# Fitting a helical minibinder to a thioesterase domain

How do you hold on to a protein surface that is rich in acids? Carboxylates are comfortable in water, so a binder must repay them for any water it displaces, while also fitting the nonpolar patches between them. That was the problem posed by this site, a stretch of strands, loops and helix on a thioesterase domain-containing protein.

The target: MPDPSDAGPGAGDSDRRPAPSSGEADRTAVVERLYGEVPFHRRHDLEVLAVTPERASVKLPFDPGLVGNPDLGSVHGGVVSALVDLAGAAVFVGGREAFTPTIDLRVNYLEAAGREPLYATATVDRRGADIGVASVEVESGDAVCATGTGVYKLTDD

The starting binder, 93 residues long: MSDEELLRVLREAKRLLRSVLDRSSDDSNEEIRKVIEKVISVLSEYAKRGGSSLKRMLERMELAYKDHNDPRRAAKVILSLMEDFERRLERRR

Co-folded model of the target and the binder:
Amino acid sequence: MPDPSDAGPGAGDSDRRPAPSSGEADRTAVVERLYGEVPFHRRHDLEVLAVTPERASVKLPFDPGLVGNPDLGSVHGGVVSALVDLAGAAVFVGGREAFTPTIDLRVNYLEAAGREPLYATATVDRRGADIGVASVEVESGDAVCATGTGVYKLTDD
Amino acid sequence: MSDEELLRVLREAKRLLRSVLDRSSDDSNEEIRKVIEKVISVLSEYAKRGGSSLKRMLERMELAYKDHNDPRRAAKVILSLMEDFERRLERRR
């Protein structure tokens, strides 16, 4: 769950540029920096792959410590849920340059997540004034192992 | 298309990306972009006949490349994606 304590939006900084380039256009770098400060993300070697206004992609490398079912060797469902949560938030964190608290999270666990890196891709469903909604797909190997929806607070109030 | 053929294509694409990354520094961004575009184009032809896994990898590659803000970063992400995919194909053999 993102921590809003570091929320500090720059007032109108992008409006003064001839074109959005480094500051606005490099949302991947923004999320990479902010997510790199999160102890949970650091502990699990989370990789931010790409962030645009509409989508985000992240990778969670496999580690035996992620295993939930010791007999199957599959990744713990809670880890999958955390990945859905943080991937969905990334599309909004990139634009706000600040963490976005999670209001609601729904996860459909479709297949066991094997001993593979997990890839999550988030797509913006709705960007309202106060609330953002994103859909997430999680892939393990050759299969989509989970889908979900995250609802995030987009304001400091 | 066989896994063997796809592995050969992936290995060649990785070789091209590594080569441009190794010799590139200050003035190489355009060369890196051209190599990325070539890799995506070649793999897209195979994805027309391939499974959804290859198509999803391509979507991630395209997303990493979309803004062209840092083609060197994009190339490294794309290389990592192909390495993971290649490893899965090799395990199926």

Every structure and binding outcome here was computed, and none was measured.

In the starting model, the binder's helices 3 and 4 lay across the target. Binder arginines reached toward target E32, E116, E139 and D142, while binder V77 and L81 rested against target L49 and Y119. Each variant was built on the best design so far, which I'll call the reference, and compared with it. Edits always refer to the binder.

## R56H, R73Q and D84S

Now, when it came to R56H, R73Q and D84S, predicted binding got far worse. In the reference, R56 on helix 3 paired with target E139 and hydrogen-bonded to the backbone of D142. On helix 4, R73 paired with target E32, and D84 with target K59 and Y119. The variant could not be placed with confidence. Losing so much charge complementarity was a plausible cause, though no single edit could be blamed.

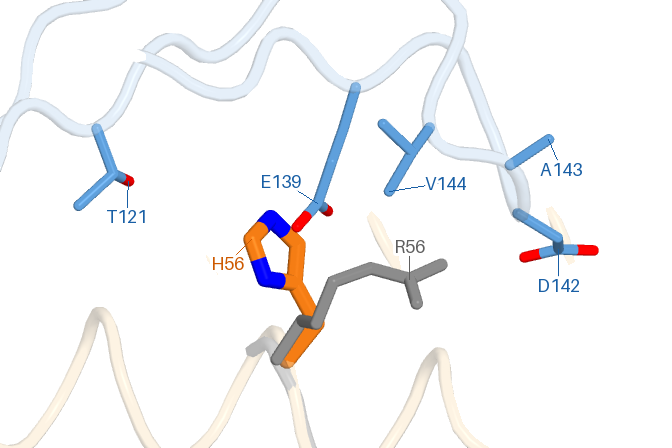
R56H laid onto the earlier pose near target E139 and D142, with the old side chain gray, the new one orange and target residues blue. The close-ups each come from a single predicted structure, whose polar contacts are dashed; the text follows the consensus of the predictions, so the two can differ.

## R60F, L63V and R73I

With R60F, L63V and R73I installed, the variant was predicted to be an equivalent binder, so the reference stayed. Notice that it adopted a different pose. On helix 3, R60 had engaged target Y119 and E139, whereas F60 spread over A50, T52, R55 and nearby strand residues. V63 kept target R55 but lost A50, and I73 moved from target E32 to E24 and D26. New packing may have offset the lost salt bridges.

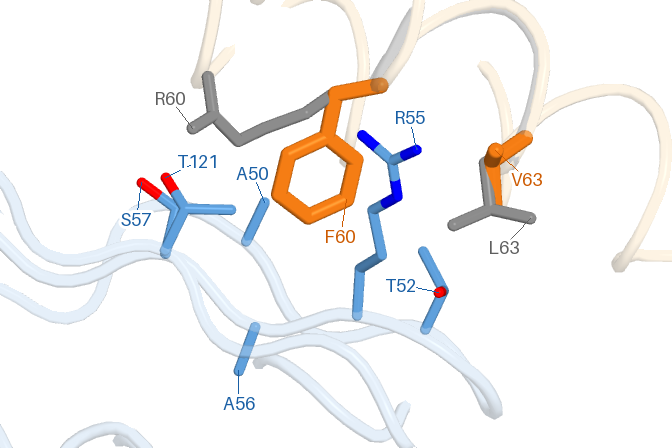
R60F and L63V near target A50, T52 and R55, with the old binder laid onto the new pose.

## K34E

Given K34E, the variant was expected to equal the reference, and it was not kept. Neither side chain at this helix 2 position touched the target consistently, which probably explained why a charge reversal mattered so little.

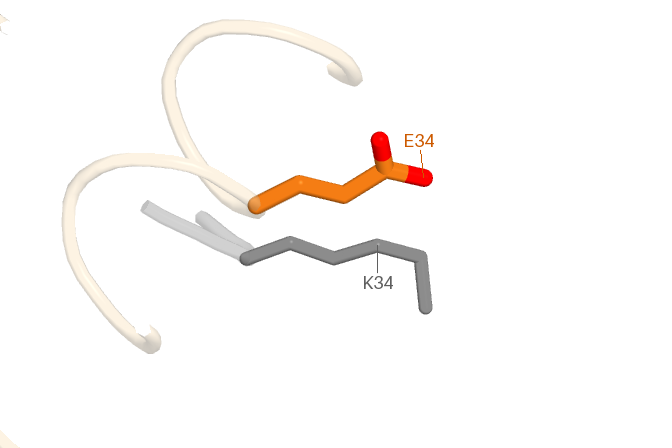
K34E, with no target residue close enough to be drawn.

## R60Q, R88K and R91T

With R60Q, R88K and R91T, the binder was expected to bind far less tightly. Q60 exchanged the contacts with target E139 and Y119 for hydrogen bonds to S57 and T121. On helix 4, K88 preserved the salt bridge to target D142 but no longer leaned on E116, and T91 lost its predecessor's bridge to E116. Leaving those glutamates without their partners may have been the cost.

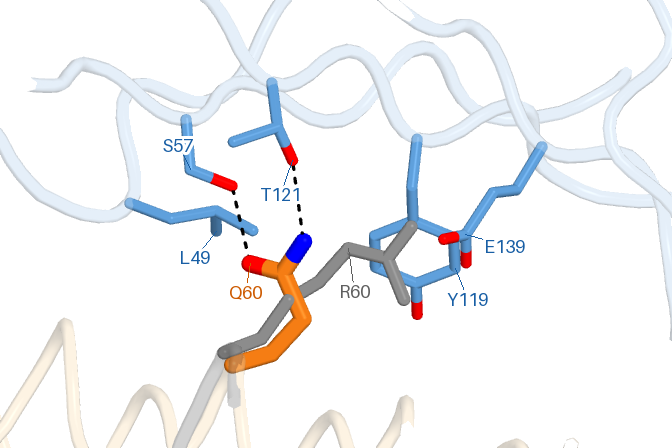
R60Q among target S57, Y119, T121 and E139.

## R56Y, D67E and R73Y

The binder with R56Y, D67E and R73Y was a far weaker predicted hit than the reference. No reliable pose emerged. D67, on helix 3, had only grazed target T52, so my suspicion fell on the tyrosines, which could not supply the positive charge that R56 and R73 had offered target E139 and E32.

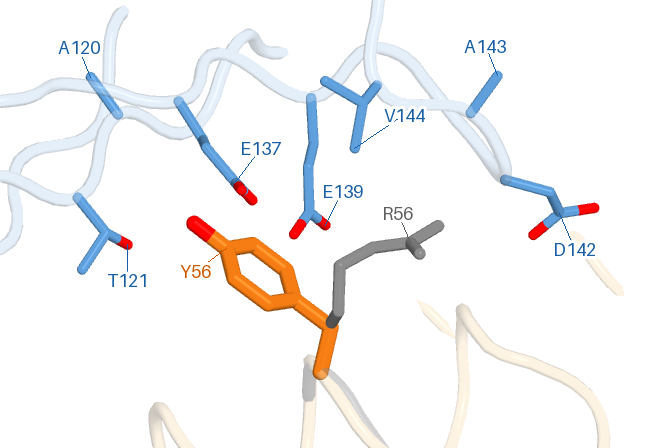
R56Y laid onto the earlier pose near target E137, E139 and D142.

## R60K, R73S and R91Q

After R60K, R73S and R91Q, the binder was predicted to hold the target far more loosely. K60 reproduced arginine's contacts with target Y119 and E139. But S73 lost touch with the target, Q91 merely brushed E116, and binder S53 lost its hydrogen bond to target D142. Keeping the central charge apparently could not make up for losses around it.

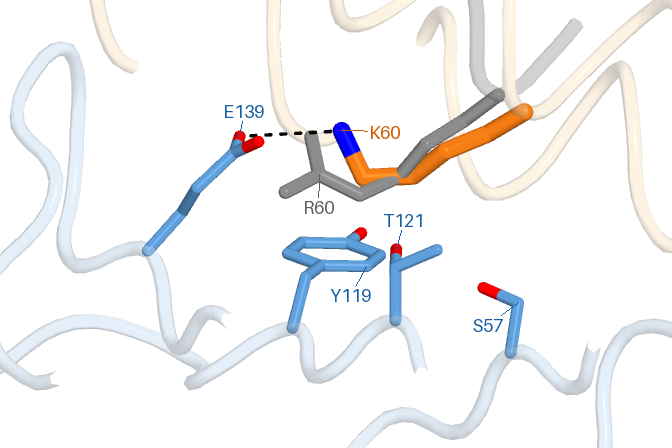
R60K beside target Y119 and E139.

## S53R, R60S and N69R

When it came to S53R, R60S and N69R, computed binding fell steeply. The small S53 on helix 3 had fitted against target D142, R60 had bridged to E139, and the loop residue N69 had touched A25. The variant found no dependable placement. It carried more positive charge overall, which suggested that net charge alone was not enough.

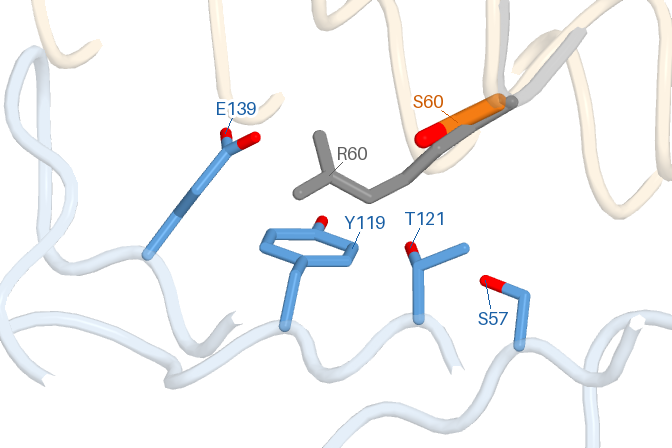
R60S laid onto the earlier pose near target Y119 and E139.

## R56K, R60A and R73I

With R56K, R60A and R73I installed, the binder was predicted to be far inferior. Its pose was again uncertain. Both arginines serving target E139 were gone, along with the partner for E32. Lysine kept the charge at 56, but alanine offered little of the surface that phenylalanine had supplied at 60 alongside the same R73I edit.

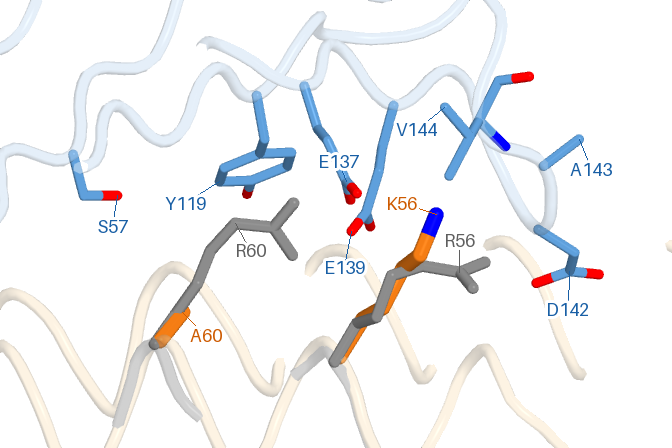
R56K and R60A laid onto the earlier pose near target Y119, E139 and D142.

## L81M

Given L81M, the variant was expected to surpass the reference by a wide margin, and it became the new reference. Both side chains sat on helix 4 against target Y119. Elsewhere, binder R73 gained a hydrogen bond to the backbone of target L49, and binder D84 reached target P117. Flexible, unbranched methionine may have fitted the aromatic ring better and let the helix settle, although the contacts alone hardly explained so large a gain.

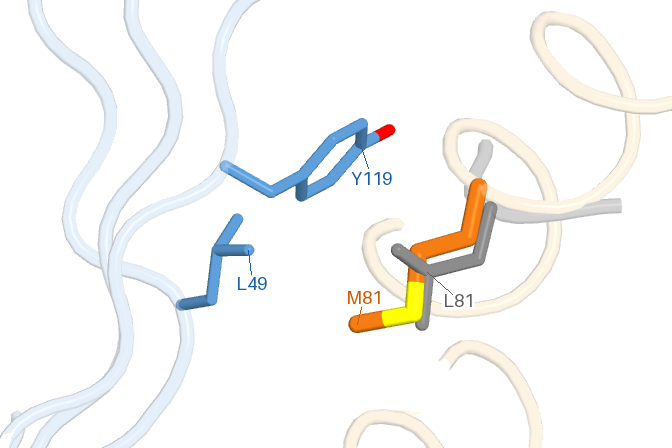
L81M beside target L49 and Y119.

## K38E, E59D and N69E

With K38E, E59D and N69E, the binder was expected to bind just as tightly, and the edits were dropped. Position 38, on helix 2, stayed clear of the target. D59 on helix 3 gained a salt bridge to target R55, while E69 settled against target A25, close to the like charge of D26. These effects may have cancelled, or both been small.

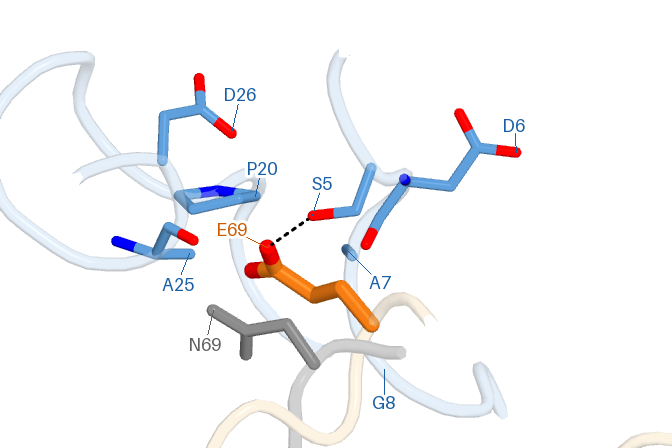
N69E near target P20, A25 and D26.

## K34E, D67A and F85K

The binder with K34E, D67A and F85K was a stronger predicted hit, and all three edits passed into the reference. E34 again made no lasting contact. A67 traded a hydrogen bond to target T28 for nonpolar contact with A50. On helix 4, F85 had lacked a steady partner, whereas K85 paired with target D142. Meanwhile, binder H68 engaged target T28 and the L49 backbone, as R73 let go of the V48 and L49 backbone.

Since K34E alone had been neutral, the other edits were likelier contributors, but they could not be separated.

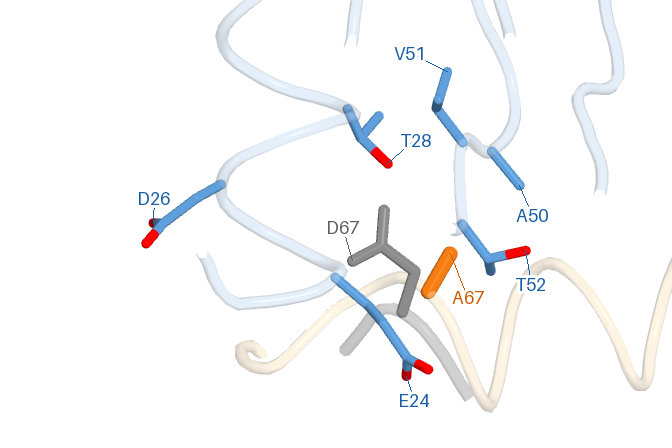
D67A near target D26, T28 and A50.

## S80G

After S80G, the binder was predicted to hold on about as tightly, and serine stayed. Glycine gave up the hydrogen bond from helix 4 to target K59, while binder K66 gained contact with target T52. That bond seemed dispensable, perhaps because binder D84 also served K59.

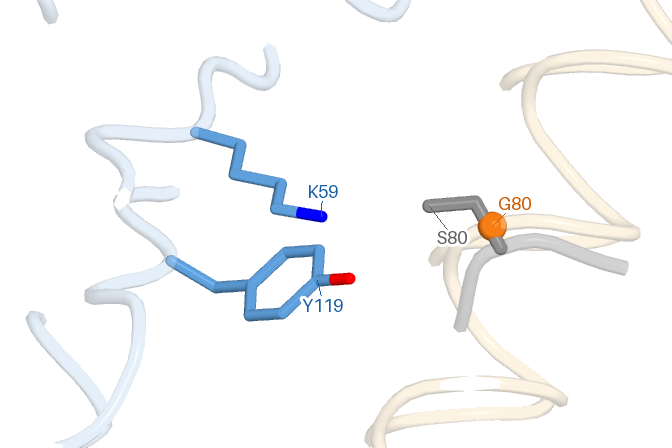
S80G near target K59 and Y119.

## A64V

As for A64V, predicted binding stayed where it was, and so did the reference. Alanine on helix 3 had skimmed target L49 and A50, and valine pressed more fully against L49. There was apparently room for the extra bulk, but little reward.

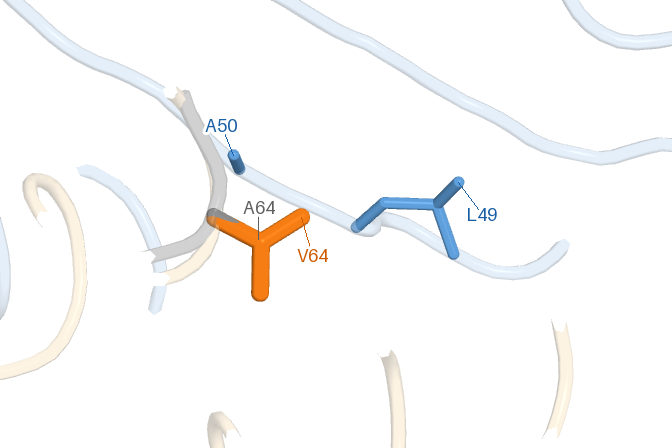
A64V beside target L49 and A50.

## E59D

With E59D installed on its own, the binder was modelled as equivalent, and the edit was set aside. Aspartate turned a glancing contact with target R55 into a salt bridge. A charge pair at the margin may barely repay the water it displaces.

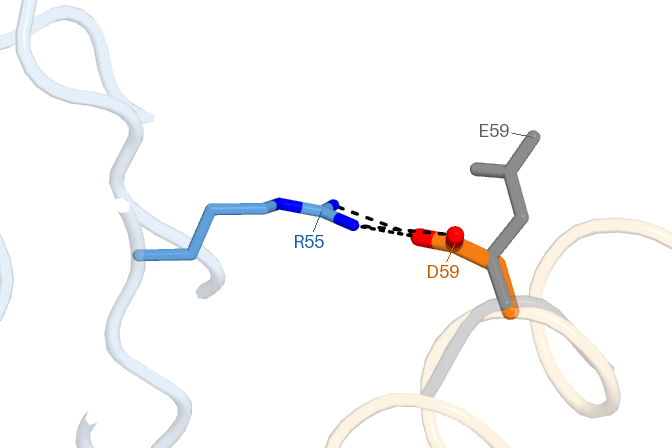
E59D beside target R55.

## E12R, V42I and N69E

Given E12R, V42I and N69E, the variant was expected to match the reference, which was retained. Positions 12 and 42, on helices 1 and 2, stayed off the target. E69, like asparagine, only skimmed the area around target A25, so little had changed at the interface.

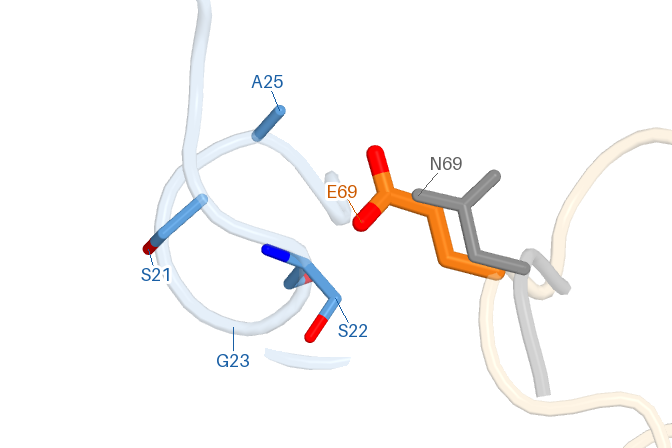
N69E near target S21, S22 and A25.

## R33F, H68N and R88H

With R33F, H68N and R88H, the binder was expected to bind just as tightly, and none was adopted. The pose shifted. F33 on helix 2, previously out of contact, met target R17, as did binder Y65. In the loop, N68 kept the bond to the target L49 backbone but lost T28. H88 replaced the salt bridge to target D142 with hydrogen bonds to E116 and D142, suggesting that polar contact could stand in for charge here.

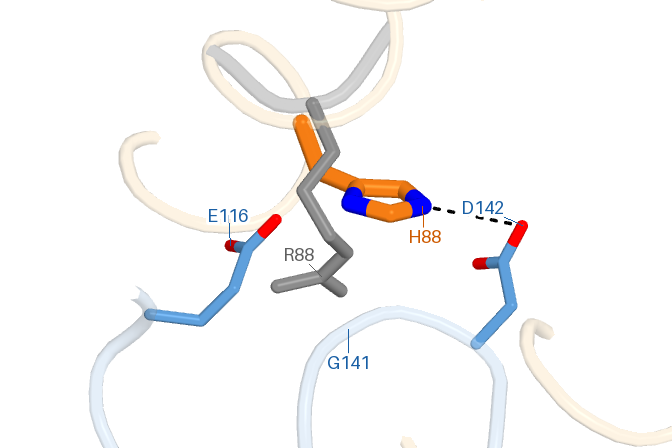
R88H near target E116, G141 and D142, with the old binder laid onto the new pose.

## What this target wants

The best design carried K34E, D67A, L81M and F85K. It had a confidently modelled interface and was predicted to bind far better than the start.

Its sequence: MSDEELLRVLREAKRLLRSVLDRSSDDSNEEIREVIEKVISVLSEYAKRGGSSLKRMLERMELAYKAHNDPRRAAKVILSMMEDKERRLERRR

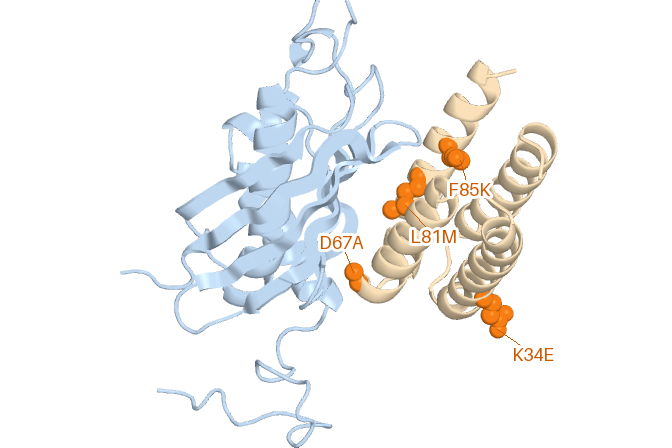
The final complex, with the target pale blue, the binder pale orange and side chains that differ from the start as orange spheres.

So what did the predictions favor? First, well-placed positive side chains: binder R56 and R60 for target E139, R73 for E32, R91 for E116, and K85, R88 and R92 around D142. Second, a good nonpolar fit: binder M81 against target Y119, the only gain traced to a single edit, with V77 on target L49, and L63 and A67 on A50. Binder S53 and D84 supplied polar contacts to target D142 and to K59 and Y119.

The predictions argued against stripping several charged contacts at once. Every variant that changed R56 or R91 fared far worse, though always with other edits, and replacing R60 and R73 was tolerated only in a different pose. Binder positions 59, 64, 69, 80 and 88 looked more forgiving, and adding a contact at the margin was no guarantee of better predicted binding.